User: A tryptophan lies on one helix of the site I'm studying, on a bacteriocin immunity protein from Lactobacillus. The binder is an 82-residue minibinder.

The target sequence is: MDLSKEDIKQIANEVYRLQVKNDSSNGSIYCDEWVKLRKEISEWILTNLNRTKYSYSSVEMQIYGAIKFVTGCKGLRDMTNEQAKGARWIFEQMKTGFEKNRS

The starting design is: MSKKEALEAFLEHLKSPGFLRNVERYVENGQISSLLSMLRMLLSMLENAKEEETDEEIKSMLEGGIKYMKDLISKVEKKENQ

Backbone model:
């Protein structure tokens, strides 16, 4: 069973929508650069899931863990646009690492 | 956003009070092994990026980041061995 590119984008948008809905019950809105980056992370994981031995959740946790460590953010909703720019570099390097270490 | 801009933001953040407070918090909590693992991951990312980079300005930025990270890791390693 193959997921189309449109299916992957739709799933990633739904994941994002649920995250925003949950955060909106707490009265917060993510910055624009983080919103863009989060969608890209979700899309990349979904597209490449069968090329890693890790679950979606595990890969997501590794990426978000690295981003939180570097930015010092307690919660992702506190992320500024400037922090998200640095986080993007982290994500790009982690993609390369995952691609080289497929097993 | 350009590769240079993202790298500049990342490197500036490694020197920020927020990042350094996070490093200090790991040391205070006795989580030095986990801290070193993450710092070495960041160093590896910088070293790999430099190996593949052809732009001399970006390579210079990466060299600065590598030096910074090696110094930081060395300081943390000393605390592990105290």

How do they meet?

Expert: That tryptophan, the target's Trp89, touches the binder's first and third helices. The target's Phe69 and Val70 form a neighbouring hydrophobic patch, reached by the second and third helices and by the binder's Phe10. All structures here, and all verdicts on whether binding rises, falls or holds, are computed rather than measured. Each mutant is compared with the parent, meaning the best design so far.

User: True or false: relative to the starting design, Tyr26Ile would favor binding.

Expert: False; it is predicted to disfavor binding. Tyr26, on the binder's second helix, rests against the target's Phe69, whereas isoleucine makes no steady contact. The binder's Phe19 and Leu39 also lose that ring, and Asn22 loses its hydrogen bond to the Phe69 backbone. The longer, aromatic tyrosine probably helps hold this cluster together, and it stays.

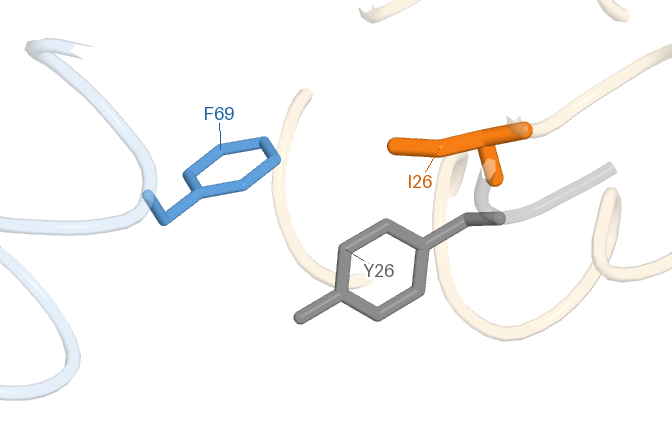
Tyr26Ile beside the target's Phe69, with the old side chain gray, the new one orange and target residues blue. Dashes in these pictures mark polar contacts in a single prediction; the discussion ignores those that don't recur across predictions.

User: Do Met1Pro and Met45Phe together make the association less stable?

Expert: No, the modelled association becomes more stable, and this mutant becomes the parent. At the binder's tip, proline keeps methionine's contacts with the target's Lys85 and Arg88. On the third helix, Phe45 keeps Trp89, Gln93 and Met94 but lets go of Ile90. The binder's His13 also trades a hydrogen bond to the backbone of Val70 for bonds to those of Glu82 and Gln83. Stiffer side chains may help, but neither mutation can be credited alone.

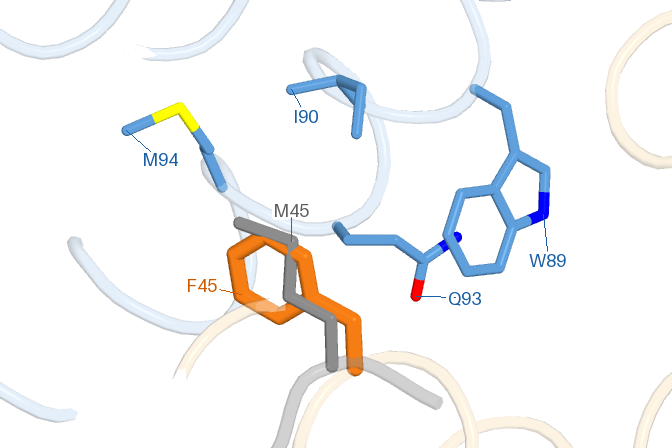
Met45Phe with the target's Trp89, Ile90, Gln93 and Met94.

User: Should I expect Lys3Leu with Leu42Ala to leave binding intact, or change it?

Expert: Expect a large change for the worse, with no reliable bound arrangement predicted. Lys3 only grazes the target's Trp89, while Leu42 on the third helix covers Phe69 and Val70. Shrinking it to alanine plausibly leaves a hydrophobic gap, though the pair cannot be separated. Both are dropped.

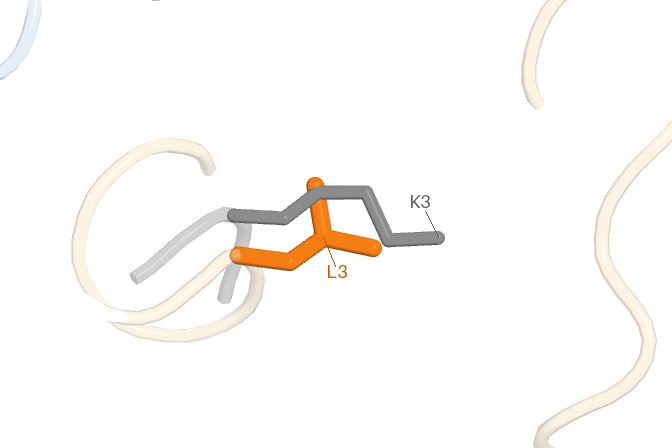
Lys3Leu laid onto the parent's pose, with no target residue near enough to draw.

User: Statement: Ala6Phe would impair recognition of the target. True?

Expert: True, predicted recognition is severely impaired, and the binder finds no convincing placement. Ala6, on the first helix, sits against the target's Trp89. A bulky, rigid ring probably cannot fit there, so alanine stays.

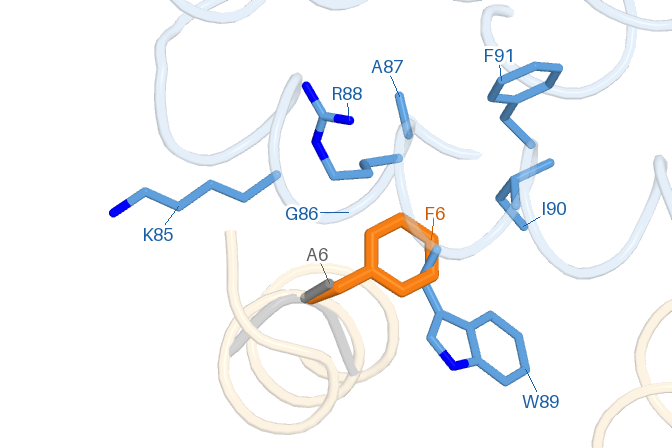
Ala6Phe overlaid on the parent's pose, near the target's Lys85, Arg88 and Trp89.

User: Tell me what Leu7Tyr does to affinity.

Expert: It lowers predicted affinity sharply, leaving no trustworthy complex. Leu7 also leans on the target's Trp89. Tyrosine is longer, flatter and polar at its tip, and may not fit the space leucine fills. The parent is unchanged.

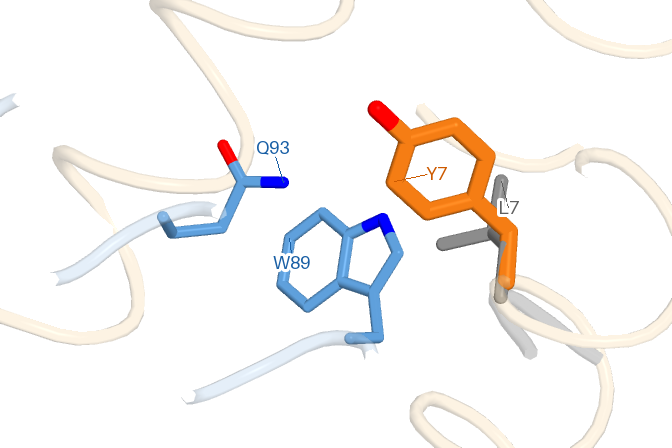
Leu7Tyr placed on the parent's pose, with the target's Trp89 and Gln93.

User: True or false: Ala6Gln would favor binding.

Expert: False; computed binding is about the same, so Ala6 remains. Glutamine keeps the contact with the target's Trp89 and also reaches Arg88. This position therefore tolerates some length, perhaps because a slender, flexible chain can bend aside where phenylalanine cannot.

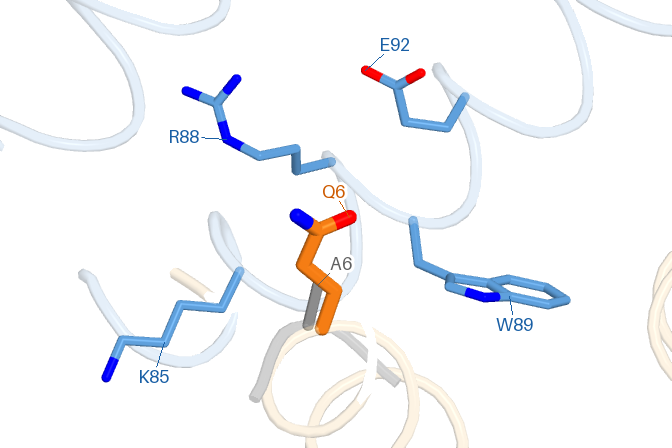
Ala6Gln among the target's Lys85, Arg88, Trp89 and Glu92.

User: Does Pro1Gln make the association less stable?

Expert: Yes, it is predicted to be less stable. Proline nestles against the target's Lys85 and Arg88, but glutamine has no lasting contact. Those charged residues have long hydrocarbon stems, which may suit a nonpolar partner better than a mobile amide. Proline stays.

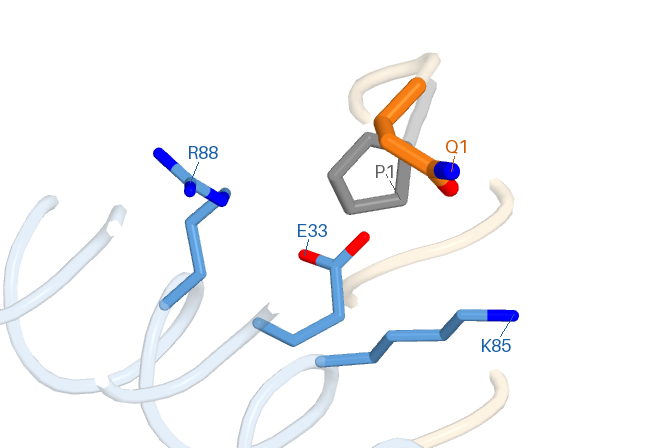
Pro1Gln with the target's Glu33, Lys85 and Arg88.

User: Should I expect Met38Ile to leave binding intact, or change it?

Expert: Change it, for the better, according to the prediction, and this mutant is the new parent. Both side chains touch the target's Phe69 from the third helix, and the binder's Leu39 and Leu42 actually lose contact with that ring. The contacts don't explain the gain, though isoleucine may offer a firmer surface than flexible methionine.

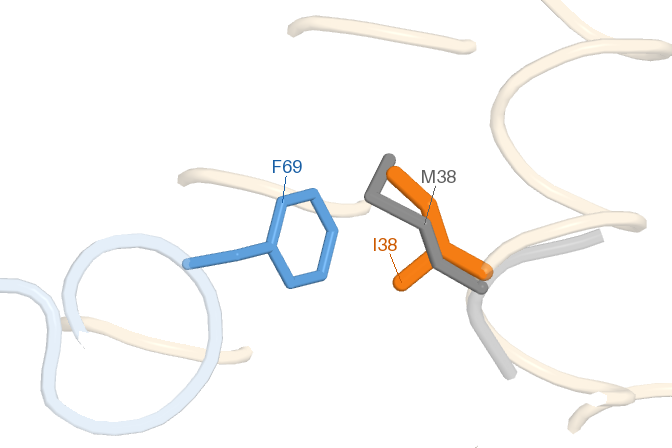
Met38Ile next to the target's Phe69.

User: Statement: Leu7Trp with Val23Trp would impair recognition. True?

Expert: True, modelled recognition suffers badly, with no dependable binding geometry. In the parent, Leu7 meets the target's Trp89, and Val23 on the second helix meets Phe69. The largest side chain could crowd either spot. The earlier tyrosine result casts suspicion on position 7, but does not clear position 23. Neither mutation is kept.

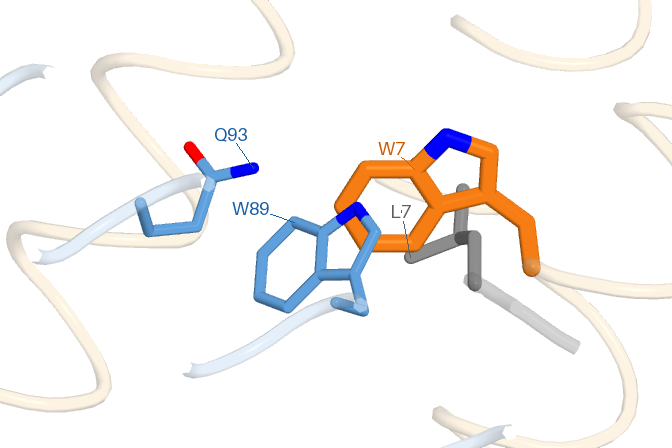
Leu7Trp superimposed on the parent's pose, beside the target's Trp89 and Gln93.

User: Tell me what Phe45Leu does to affinity.

Expert: It leaves predicted affinity essentially unchanged. Leucine touches the target's Trp89, Gln93 and Met94 just as phenylalanine does, and the binder's Pro1 picks up a contact with Glu33. A sizeable hydrophobic side chain seems sufficient at position 45, aromatic or not. The parent retains Phe45.

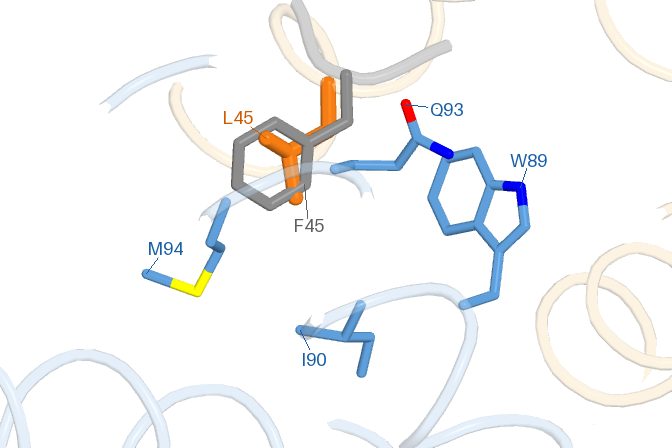
Phe45Leu facing the target's Trp89, Ile90, Gln93 and Met94.

User: True or false: Phe10Ile together with Phe45Leu would favor binding.

Expert: False; the pair is predicted to disfavor binding strongly, and no credible complex emerges. Phe10, on the first helix, bridges the target's Val70, Gly86, Trp89 and Ile90. Since Phe45Leu alone is tolerated, losing the ring at position 10 is the likelier cause. Both phenylalanines stay.

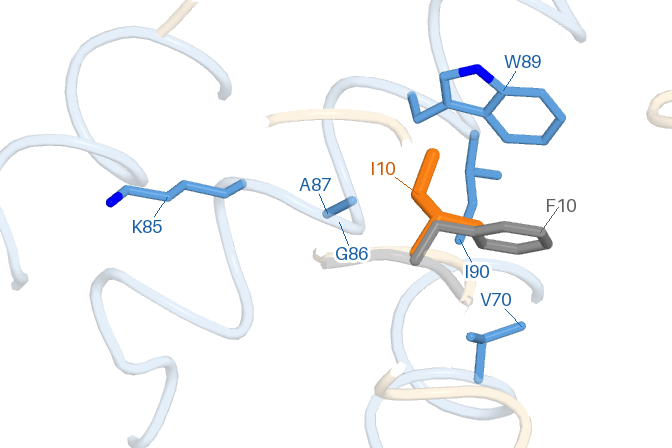
Phe10Ile mapped onto the parent's pose, near the target's Val70, Gly86, Trp89 and Ile90.

User: Does Phe10Gln make the association less stable?

Expert: Yes, far less stable in the prediction, which cannot settle on a bound position. The target's Gly86 has no side chain, likely leaving a hollow between Val70, Trp89 and Ile90 for the binder's ring. Glutamine would fill it poorly and put a polar amide among greasy neighbours. It is not adopted.

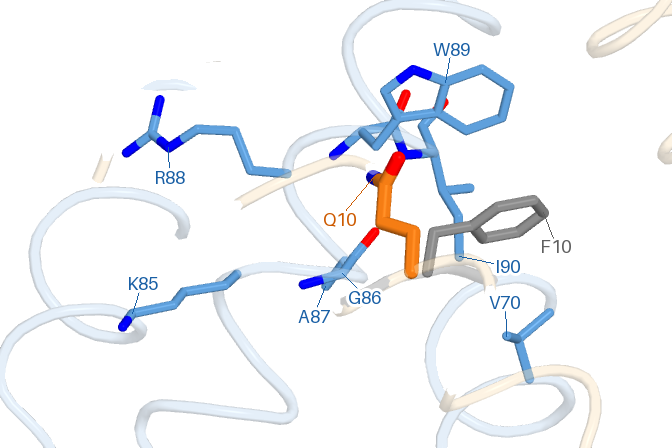
Phe10Gln set onto the parent's pose, among the target's Val70, Gly86, Trp89 and Ile90.

User: Should I expect Gly18His with Phe19Met to leave binding intact, or change it?

Expert: Expect a change for the worse in computed binding, so the parent stands. On the second helix, His18 settles against the target's Gly72, which glycine hardly reaches. Met19 keeps Phe69 but loses the Val70 contact that phenylalanine makes. The binder's Leu39 regains Phe69, Val23 loses it, and Glu12 comes close to the target's like-charged Glu82. Thinner hydrophobic cover and repulsion could both contribute, and neither mutation is isolated.

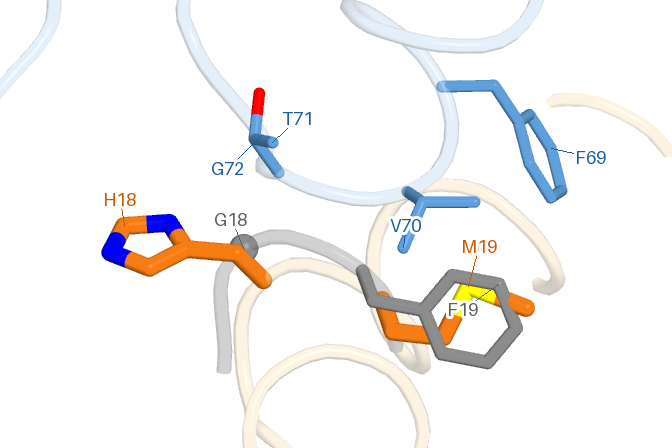
Gly18His and Phe19Met with the target's Phe69, Val70, Thr71 and Gly72.

User: Statement: Phe10Ile on its own would impair recognition. True?

Expert: True, predicted recognition is greatly impaired, again without a well-defined complex. This mutation is thus damaging even without Phe45Leu. Being hydrophobic is apparently not enough: short, branched isoleucine probably cannot span from the target's Val70 to Trp89 as the flat ring does. Phe10 remains.

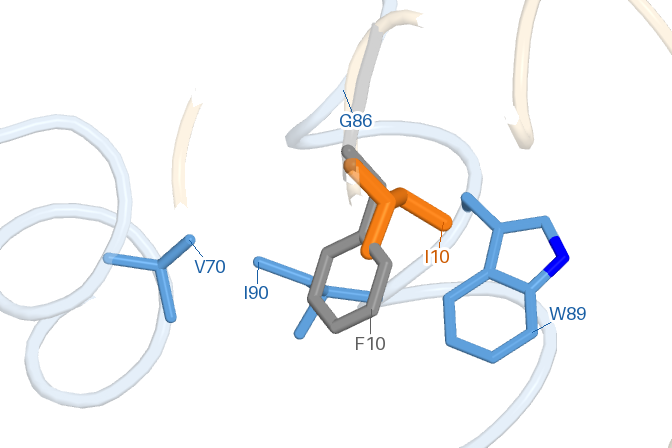
Phe10Ile alone, laid onto the parent's pose, with the target's Val70, Gly86, Trp89 and Ile90.

User: Tell me what His13Leu does to affinity.

Expert: It raises predicted affinity, and the mutant becomes the parent. His13, a helical turn beyond Phe10, touches the target's Val70 and Gln83 and hydrogen-bonds to the Glu82 backbone. Leucine gives up that bond, keeps Val70 and Gln83, and adds Thr71 and Gly86. A closer fit seems to outweigh the lost polar interaction.

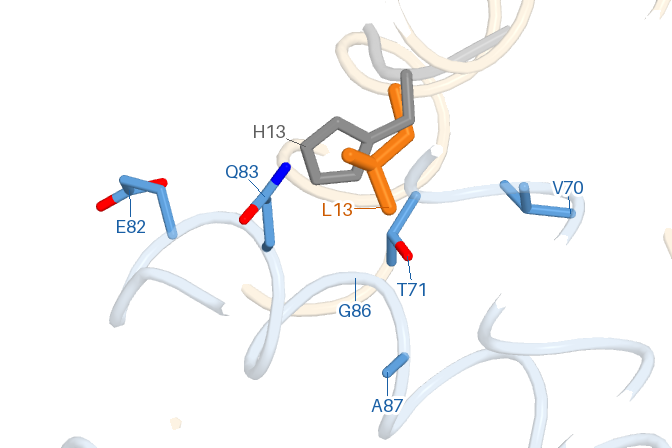
His13Leu with the target's Val70, Thr71, Glu82, Gln83 and Gly86.

User: True or false: Phe45Leu with Glu52Ala would favor binding.

Expert: False; modelled binding is roughly unaffected, and neither is carried forward. Leu45 again preserves the contacts with the target's Trp89, Gln93 and Met94. Glu52, further along the third helix, forms a salt bridge with the target's Lys100 in the starting design but only brushes it in this parent. Alanine loses even that, suggesting this peripheral charge pair contributes little.

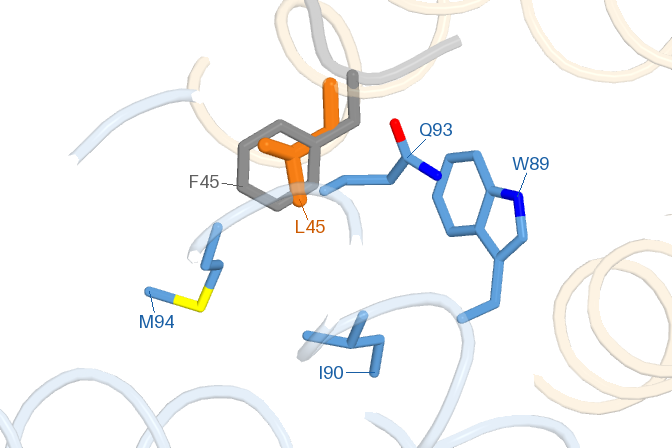
Phe45Leu, from the double mutant, beside the target's Trp89, Ile90, Gln93 and Met94.

User: Do Leu13Glu and Ile38Phe together make the association less stable?

Expert: No, predicted stability is about the same, so the parent is kept. Glu13 holds on to the target's Val70, Gln83 and Gly86 but loses Thr71. Phe38 extends beyond Phe69 to Ala66 and Val70. A loss at one position might offset a gain at the other, or both might be neutral.

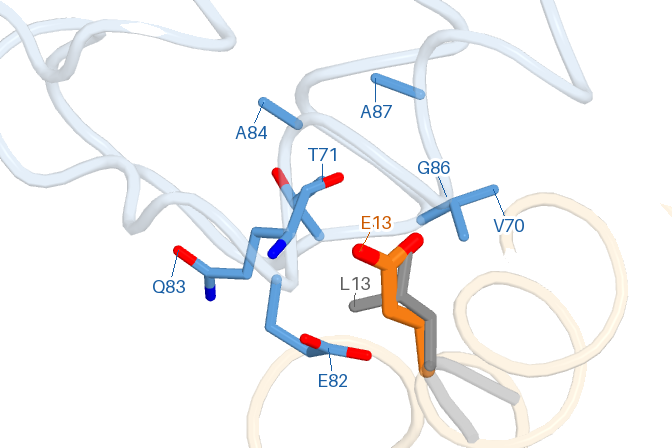
Leu13Glu near the target's Val70, Thr71, Glu82, Gln83 and Gly86.

User: Which design comes out best, then?

Expert: The one carrying Met1Pro, His13Leu, Met38Ile and Met45Phe. It is predicted to bind far better than the start, with a confidently modelled interface.

Its sequence is: PSKKEALEAFLELLKSPGFLRNVERYVENGQISSLLSILRMLLSFLENAKEEETDEEIKSMLEGGIKYMKDLISKVEKKENQ

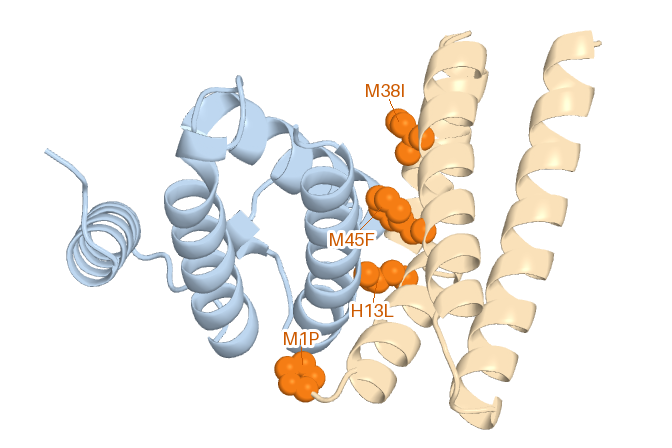
The final complex, with the target pale blue, the binder pale orange and side chains that differ from the start as orange spheres.

User: What does this target want from a binder?

Expert: The predictions favor a closely fitted hydrophobic face running from the target's Phe69 and Val70 to Trp89. At its centre they favor phenylalanine at binder position 10, over Gly86; isoleucine and glutamine are poor substitutes. Beside it, leucine at 13 beats histidine, though glutamate is tolerated when paired with Phe38.

Around Phe69 and Val70, they favor Tyr26 and Ile38, and probably Phe19 and Leu42, which change only in double mutants. Around Trp89, they favor alanine or glutamine at 6, leucine at 7, and phenylalanine or leucine at 45. Proline at 1 suits the target's Lys85 and Arg88 better than glutamine, while the charge at 52 looks dispensable.

The main things to avoid, by these predictions, are bulky aromatics at 6 or 7 and the loss of the rings at 10 and 26.